The target was a PqqD family protein from Deinococcus.

Target sequence: MWEAHPEVLVTDLGDELVLMHTGSSQMFQLNGSGRVVWQALPATTRQIASTLTGAFEVEDSQAERDADTLLADLEAKNLIQRR

Starting minibinder: SKEELIEHLEAILRIENQHLNYLIGKGAPRSWIREVESLIRQSEELLEKAKNSDGSKLPEYVERYKSILIRFVRFLRKHGPFPDVAVDIDEDNN

Every structure and outcome here was predicted by computer, and none was measured in the lab.

## Design 1: D84Y

Let's begin in a loop of the binder, with D84Y. Computed binding stayed about level with the starting design, our baseline. The aspartate had only grazed the target's Lys77, and the tyrosine only grazed the target's Gln29. A much larger side chain apparently found nothing substantial to rest on, and the edit was not kept.

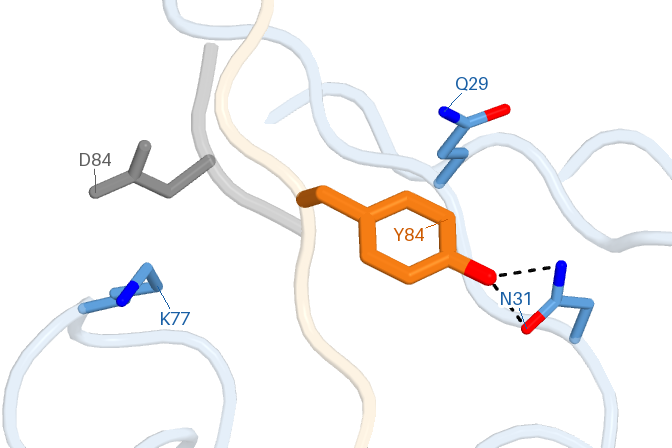
D84Y with target Gln29, Asn31 and Lys77, showing the old side chain in gray, the new one in orange and the target's residues in blue. Only one of the repeated predictions is pictured each time, with dashes for its possible hydrogen bonds; only those that persist from model to model count as bonds in the text.

## Design 2: D88H

D88H, on the binder's strand, made no real difference to predicted affinity. Asp88 had lightly touched the target's Asn31 and Ser33, and histidine brushed Ser33 alone. Trading a negative charge for a polar ring left the contact marginal, and the baseline stood.

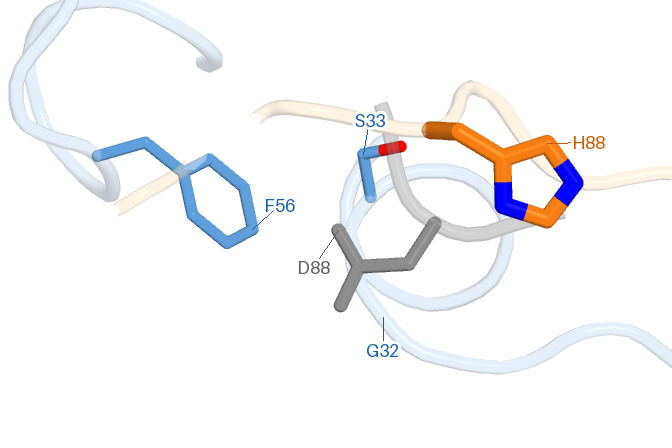
D88H beside target Gly32, Ser33 and Phe56.

## Design 3: R77Y+D88H

With R77Y+D88H, computed binding held steady. Arg77, on the binder's third helix, had hydrogen-bonded to the target's Gln29, whereas tyrosine made no consistent contact. But the binder's His88 now packed against that same glutamine and hydrogen-bonded to it, while binder Val73 met target Val18. The gains may have offset the loss. Neither edit went forward.

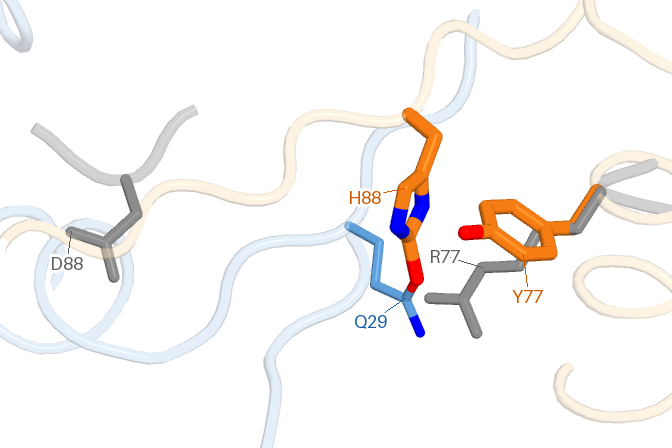
R77Y+D88H around target Gln29, with the old binder laid onto the new pose.

## Design 4: I12R

Now to the binder's first helix, where I12R sent computed binding sharply down. Ile12 had packed against the target's Met20. Arginine hardly reached that methionine, and the neighboring binder residue, Ala11, lost its contact with it too. Methionine offers a greasy surface and nothing to compensate a charge, so the likely problem was a long, charged side chain in a hydrophobic patch. Ile12 stayed.

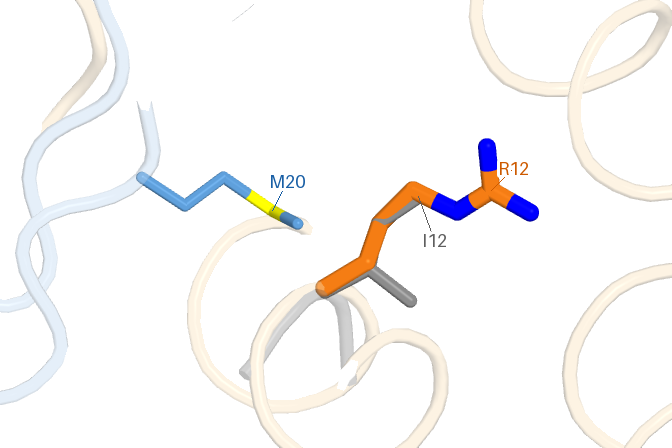
I12R and target Met20.

## Design 5: K66D+D88I

Predicted affinity was about the same with K66D+D88I. On the third helix, position 66 rested against the target's Leu13 whichever charge it carried. On the strand, Ile88 replaced the aspartate's faint contacts with packing against target Phe28 and Lys77 and a backbone-to-backbone hydrogen bond to target Gln29.

The pose also shifted: binder Val73 reached target Val18, while binder Leu69 left target Leu13. So richer contacts at one position did not add up to an overall gain, and the baseline remained.

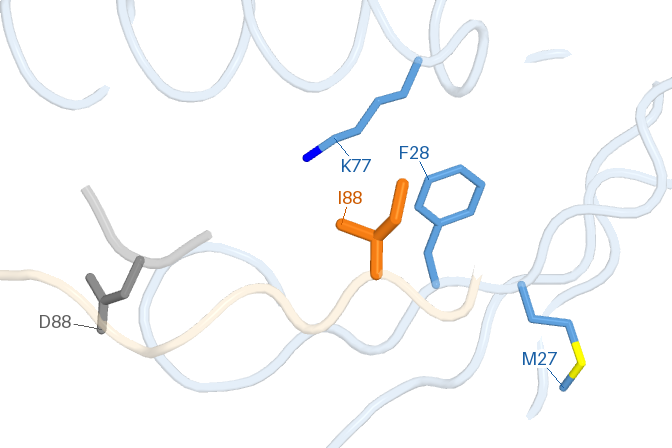
D88I with target Met27, Phe28 and Lys77, the old binder superimposed on the new pose.

## Design 6: L76I+P83Y

L76I+P83Y left computed binding essentially unchanged. At position 76 of the third helix, leucine and isoleucine alike only skimmed the target's Met27. In the loop, Pro83 had leaned on the target's Phe28, and tyrosine found no lasting partner. Binder Val73 again picked up target Val18, which may have compensated, or perhaps the proline contact mattered little. Both edits were set aside.

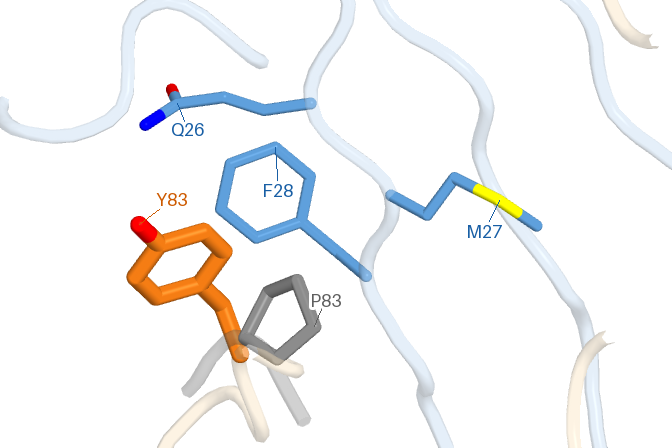
P83Y alongside target Gln26, Met27 and Phe28.

## Design 7: Y65S+A86S

Predicted affinity decreased steeply with Y65S+A86S. In the baseline, Tyr65 on the third helix lay against the target's Thr11, and Ala86 on the strand lightly touched the target's Leu30, Gly34 and Leu70. The edited binder could not be placed reliably, so there were no new contacts to read. Losing the aromatic ring could have hurt, as could putting a hydroxyl near leucines, but we cannot separate the two. Neither was kept.

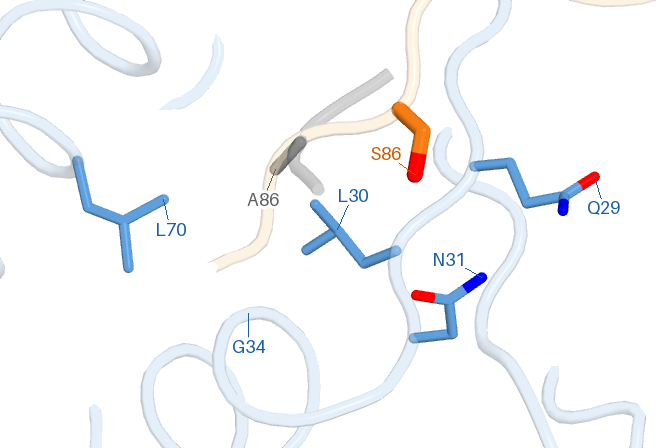
A86S with target Gln29, Leu30, Asn31, Gly34 and Leu70.

## Design 8: H8W+R14Y

Back on the first helix, H8W+R14Y took computed binding down. His8 had done two jobs, packing against the target's Leu9 and Met20 and hydrogen-bonding to the backbone of target Val10. Tryptophan managed only a glancing touch on Met20. Meanwhile, Tyr14 settled against target Ser25, which arginine had merely brushed. The bulky tryptophan may have fitted poorly, though it was never tried alone. The baseline stayed put.

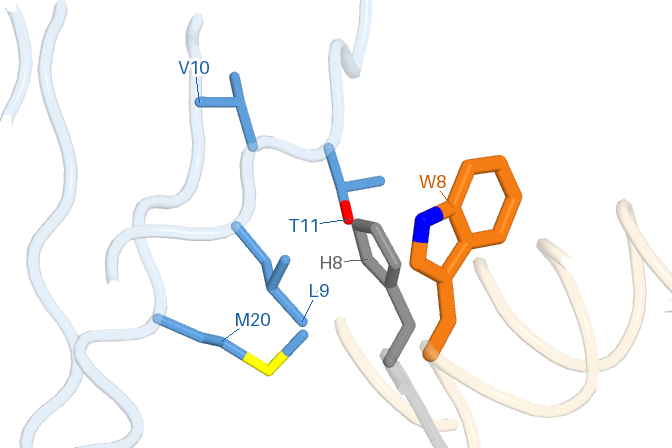
H8W with target Leu9, Val10, Thr11 and Met20.

## Design 9: Y65R+I89V

Y65R+I89V brought a decrease in predicted affinity. Binder position 65 moved from the target's Thr11 to its Leu9. In the loop after the strand, the shorter Val89 kept the contacts with target Ser33 and Asp66 but lost target Leu52.

Packing appeared elsewhere, on target Thr22 and Val18. However, the binder's His8 lost its hydrogen bond, and its Lys66 and Leu69 came off target Leu13 and Thr11, respectively. Together with design 7, this suggested that Tyr65 helped seat the helices, although both designs carried a second edit. The pair was dropped.

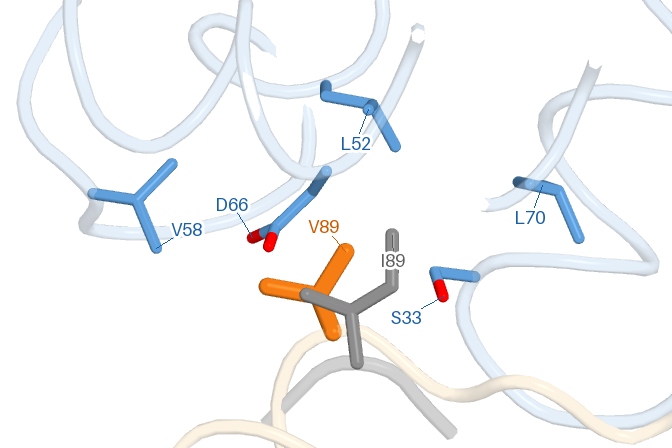
I89V among target Ser33, Leu52, Val58, Asp66 and Leu70.

## Design 10: I70R+D88I

With I70R+D88I, computed binding went up, and this became the baseline. Ile70, on the third helix, had packed against the target's Leu13. Arginine preserved that packing and added a hydrogen bond to the leucine's backbone. Notice how arginine can do both, with a hydrocarbon stem and a hydrogen-bonding tip.

Ile88 here only grazed target Gln29, in place of the aspartate's light touches on target Asn31 and Ser33. The new hydrogen bond was a plausible contributor, but neither edit was isolated, so the credit belongs to the pair.

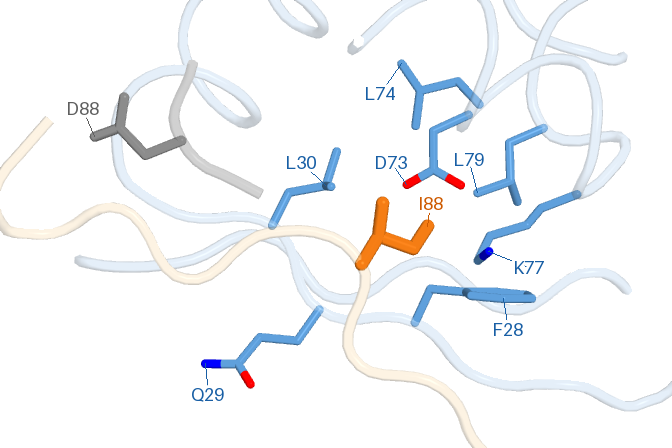
D88I with target residues including Phe28, Gln29, Leu30, Leu74 and Lys77, the old binder laid onto the new pose.

## Design 11: I89G

Against this new baseline, I89G left predicted affinity about where it was. Ile89 had by now been resting on target Leu30, its backbone bonded to that of target Gln29. Glycine only skimmed target Asn31, Ser33 and Gly34. Yet the binder's Asp84 and Ala86 gained backbone hydrogen bonds with target Met27 and Gln29, and binder Arg77 formed a salt bridge with target Glu16. It looked like an even trade, and the baseline kept Ile89.

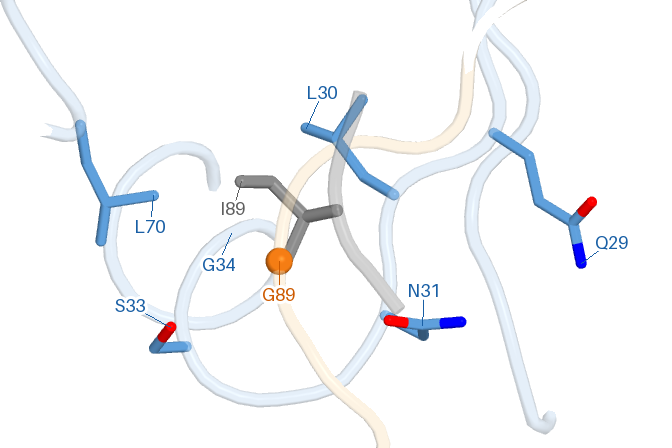
I89G with target Gln29, Leu30, Asn31, Ser33, Gly34 and Leu70.

## Design 12: V85F

V85F, on the strand, increased predicted affinity and was carried forward. Valine had scarcely reached the target's Met27, while phenylalanine packed against both Met27 and Gln29. Around it, the backbones of binder Pro83, Asp84 and Ala86 gained hydrogen bonds to target Gln26, Met27 and Gln29, respectively, although binder Ile89 left target Leu30.

Here we can credit a single edit. The broad ring probably helped hold the binder's strand alongside the target's, where the two backbones could pair.

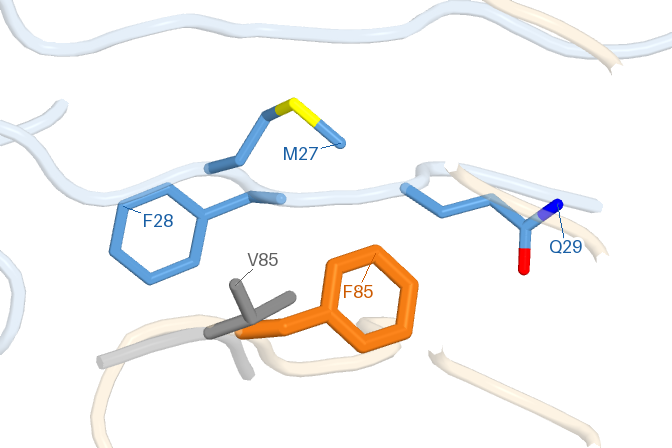
V85F with target Met27, Phe28 and Gln29.

## Design 13: R14I

R14I had no appreciable effect on computed binding. On the first helix, arginine had brushed the target's Thr22, and isoleucine brushed its Ser25. Binder Asp90 also moved away from the like-charged target Asp66, with no evident benefit. Position 14 seemed peripheral, and the arginine stayed.

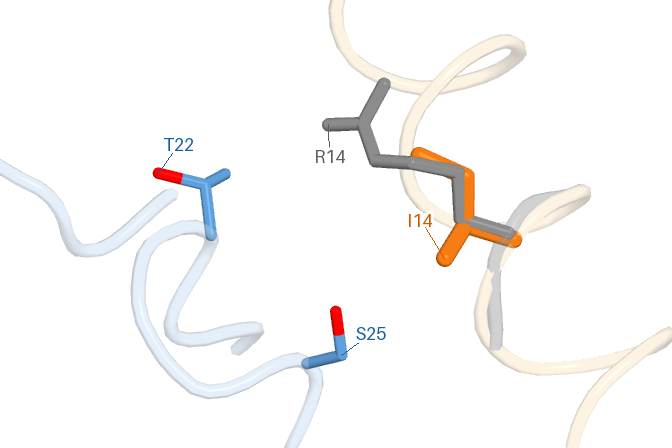
R14I near target Thr22 and Ser25.

## Design 14: H8N

Predicted affinity held roughly constant with H8N. Asparagine gave up the histidine's packing and its hydrogen bond to target Val10, making only faint contact with target Leu9, Thr11 and Met20. The contacts did not explain why that cost so little. The result did suggest that losing the histidine's contacts was not enough to account for design 8. The baseline retained His8.

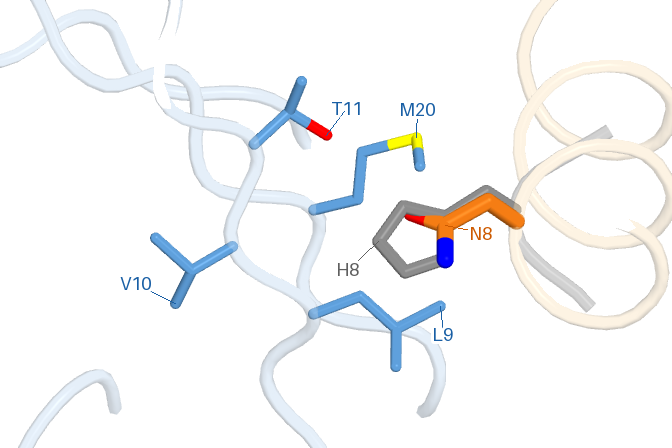
H8N beside target Leu9, Val10, Thr11 and Met20.

## Design 15: I12L

I12L produced about the same computed binding as the baseline and was not adopted. Leucine packed against the target's Met20, as isoleucine had. Binder Tyr65 gained a hydrogen bond to target Thr11, while binder Ile15 and Leu69 slipped off target Met27 and Leu13. Compare that with the arginine in design 4: position 12 appeared to need hydrophobic character more than one exact shape.

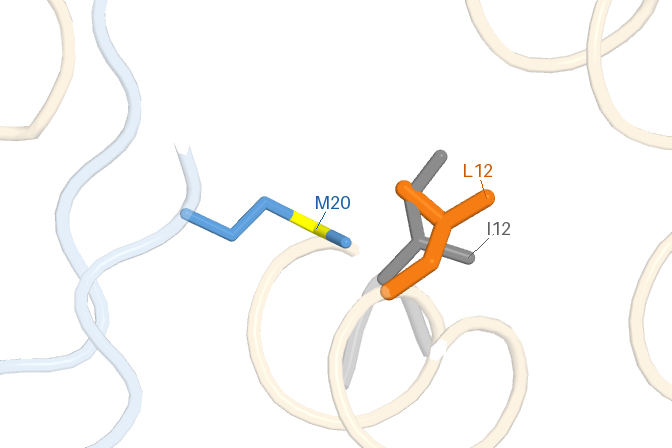
I12L and target Met20.

## Design 16: F72V+I89K

For F72V+I89K, predicted affinity showed no clear change. Valine at position 72, on the third helix, still reached the target's Met27, so the ring seemed dispensable there. Lys89 only grazed target Asn31, where isoleucine had packed, and binder Pro83 lost its hydrogen bond to target Gln26. Neither edit was taken up.

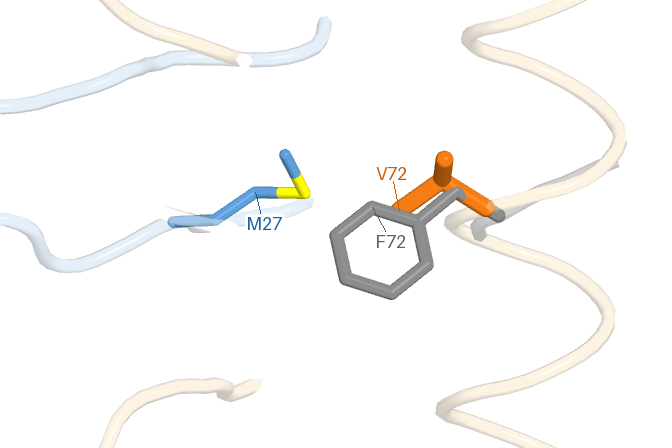
F72V and target Met27.

## Design 17: Q18L+I89G

Computed binding went up with Q18L+I89G, and both edits were kept. Each actually gave up a contact. On the first helix, Leu18 could not make the glutamine's hydrogen bond to the backbone of target Ser25. Gly89 traded packing on target Asn31 for light touches in that area.

Elsewhere, binder Phe85 gained packing on target Phe28, and binder Asp90 made a backbone hydrogen bond to target Asn31 and left the like-charged target Asp66. Binder Ile15 lost target Met27. A flexible glycine may have let the strand settle, but I89G alone had been neutral on an earlier baseline, so the gain may have needed Leu18, Phe85 or both.

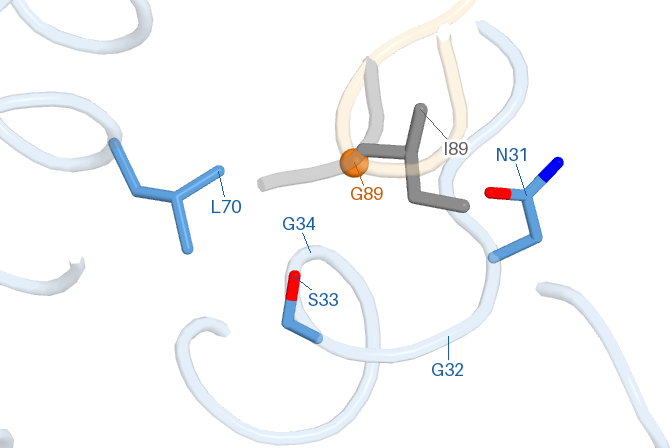
I89G with target Asn31, Gly32, Ser33, Gly34 and Leu70.

## What the predictions favor

Design 17 was the best overall. It carried Q18L+I70R+V85F+D88I+I89G, with a confidently modelled interface and predicted affinity far above the start.

Final sequence: SKEELIEHLEAILRIENLHLNYLIGKGAPRSWIREVESLIRQSEELLEKAKNSDGSKLPEYVERYKSILRRFVRFLRKHGPFPDFAVIGDEDNN

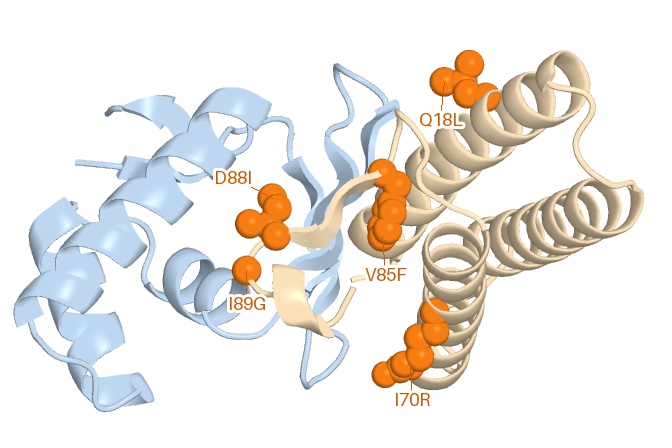
The whole final complex, with the target in pale blue, the binder in pale orange and side chains that differ from the start as orange spheres.

So what did this target want? On the binder's first helix, the predictions favored hydrophobic cover for target Met20, supplied by Ala11, Ile15 and either isoleucine or leucine at position 12. On the third helix, they favored keeping Tyr65 and Leu69 against target Thr11, with a hydrophobic residue at 72 facing target Met27. Binder Arg70, introduced together with Ile88, offered target Leu13 both packing and a hydrogen bond.

They also favored a binder strand paired, backbone to backbone, with target Met27, Gln29 and Asn31. An aromatic Phe85 on that strand had the clearest support. In the final model, binder Ile88 lay against target Phe28, Leu30, Leu74 and Lys77, while binder Gly89 and Leu18 had improved the prediction as a pair.

The predictions argued most directly against arginine at binder position 12 and, less certainly because the edits came in pairs, against replacing Tyr65, placing serine at 86 or putting tryptophan at 8. Above all, they favored keeping the hydrophobic patch covered and the strands paired.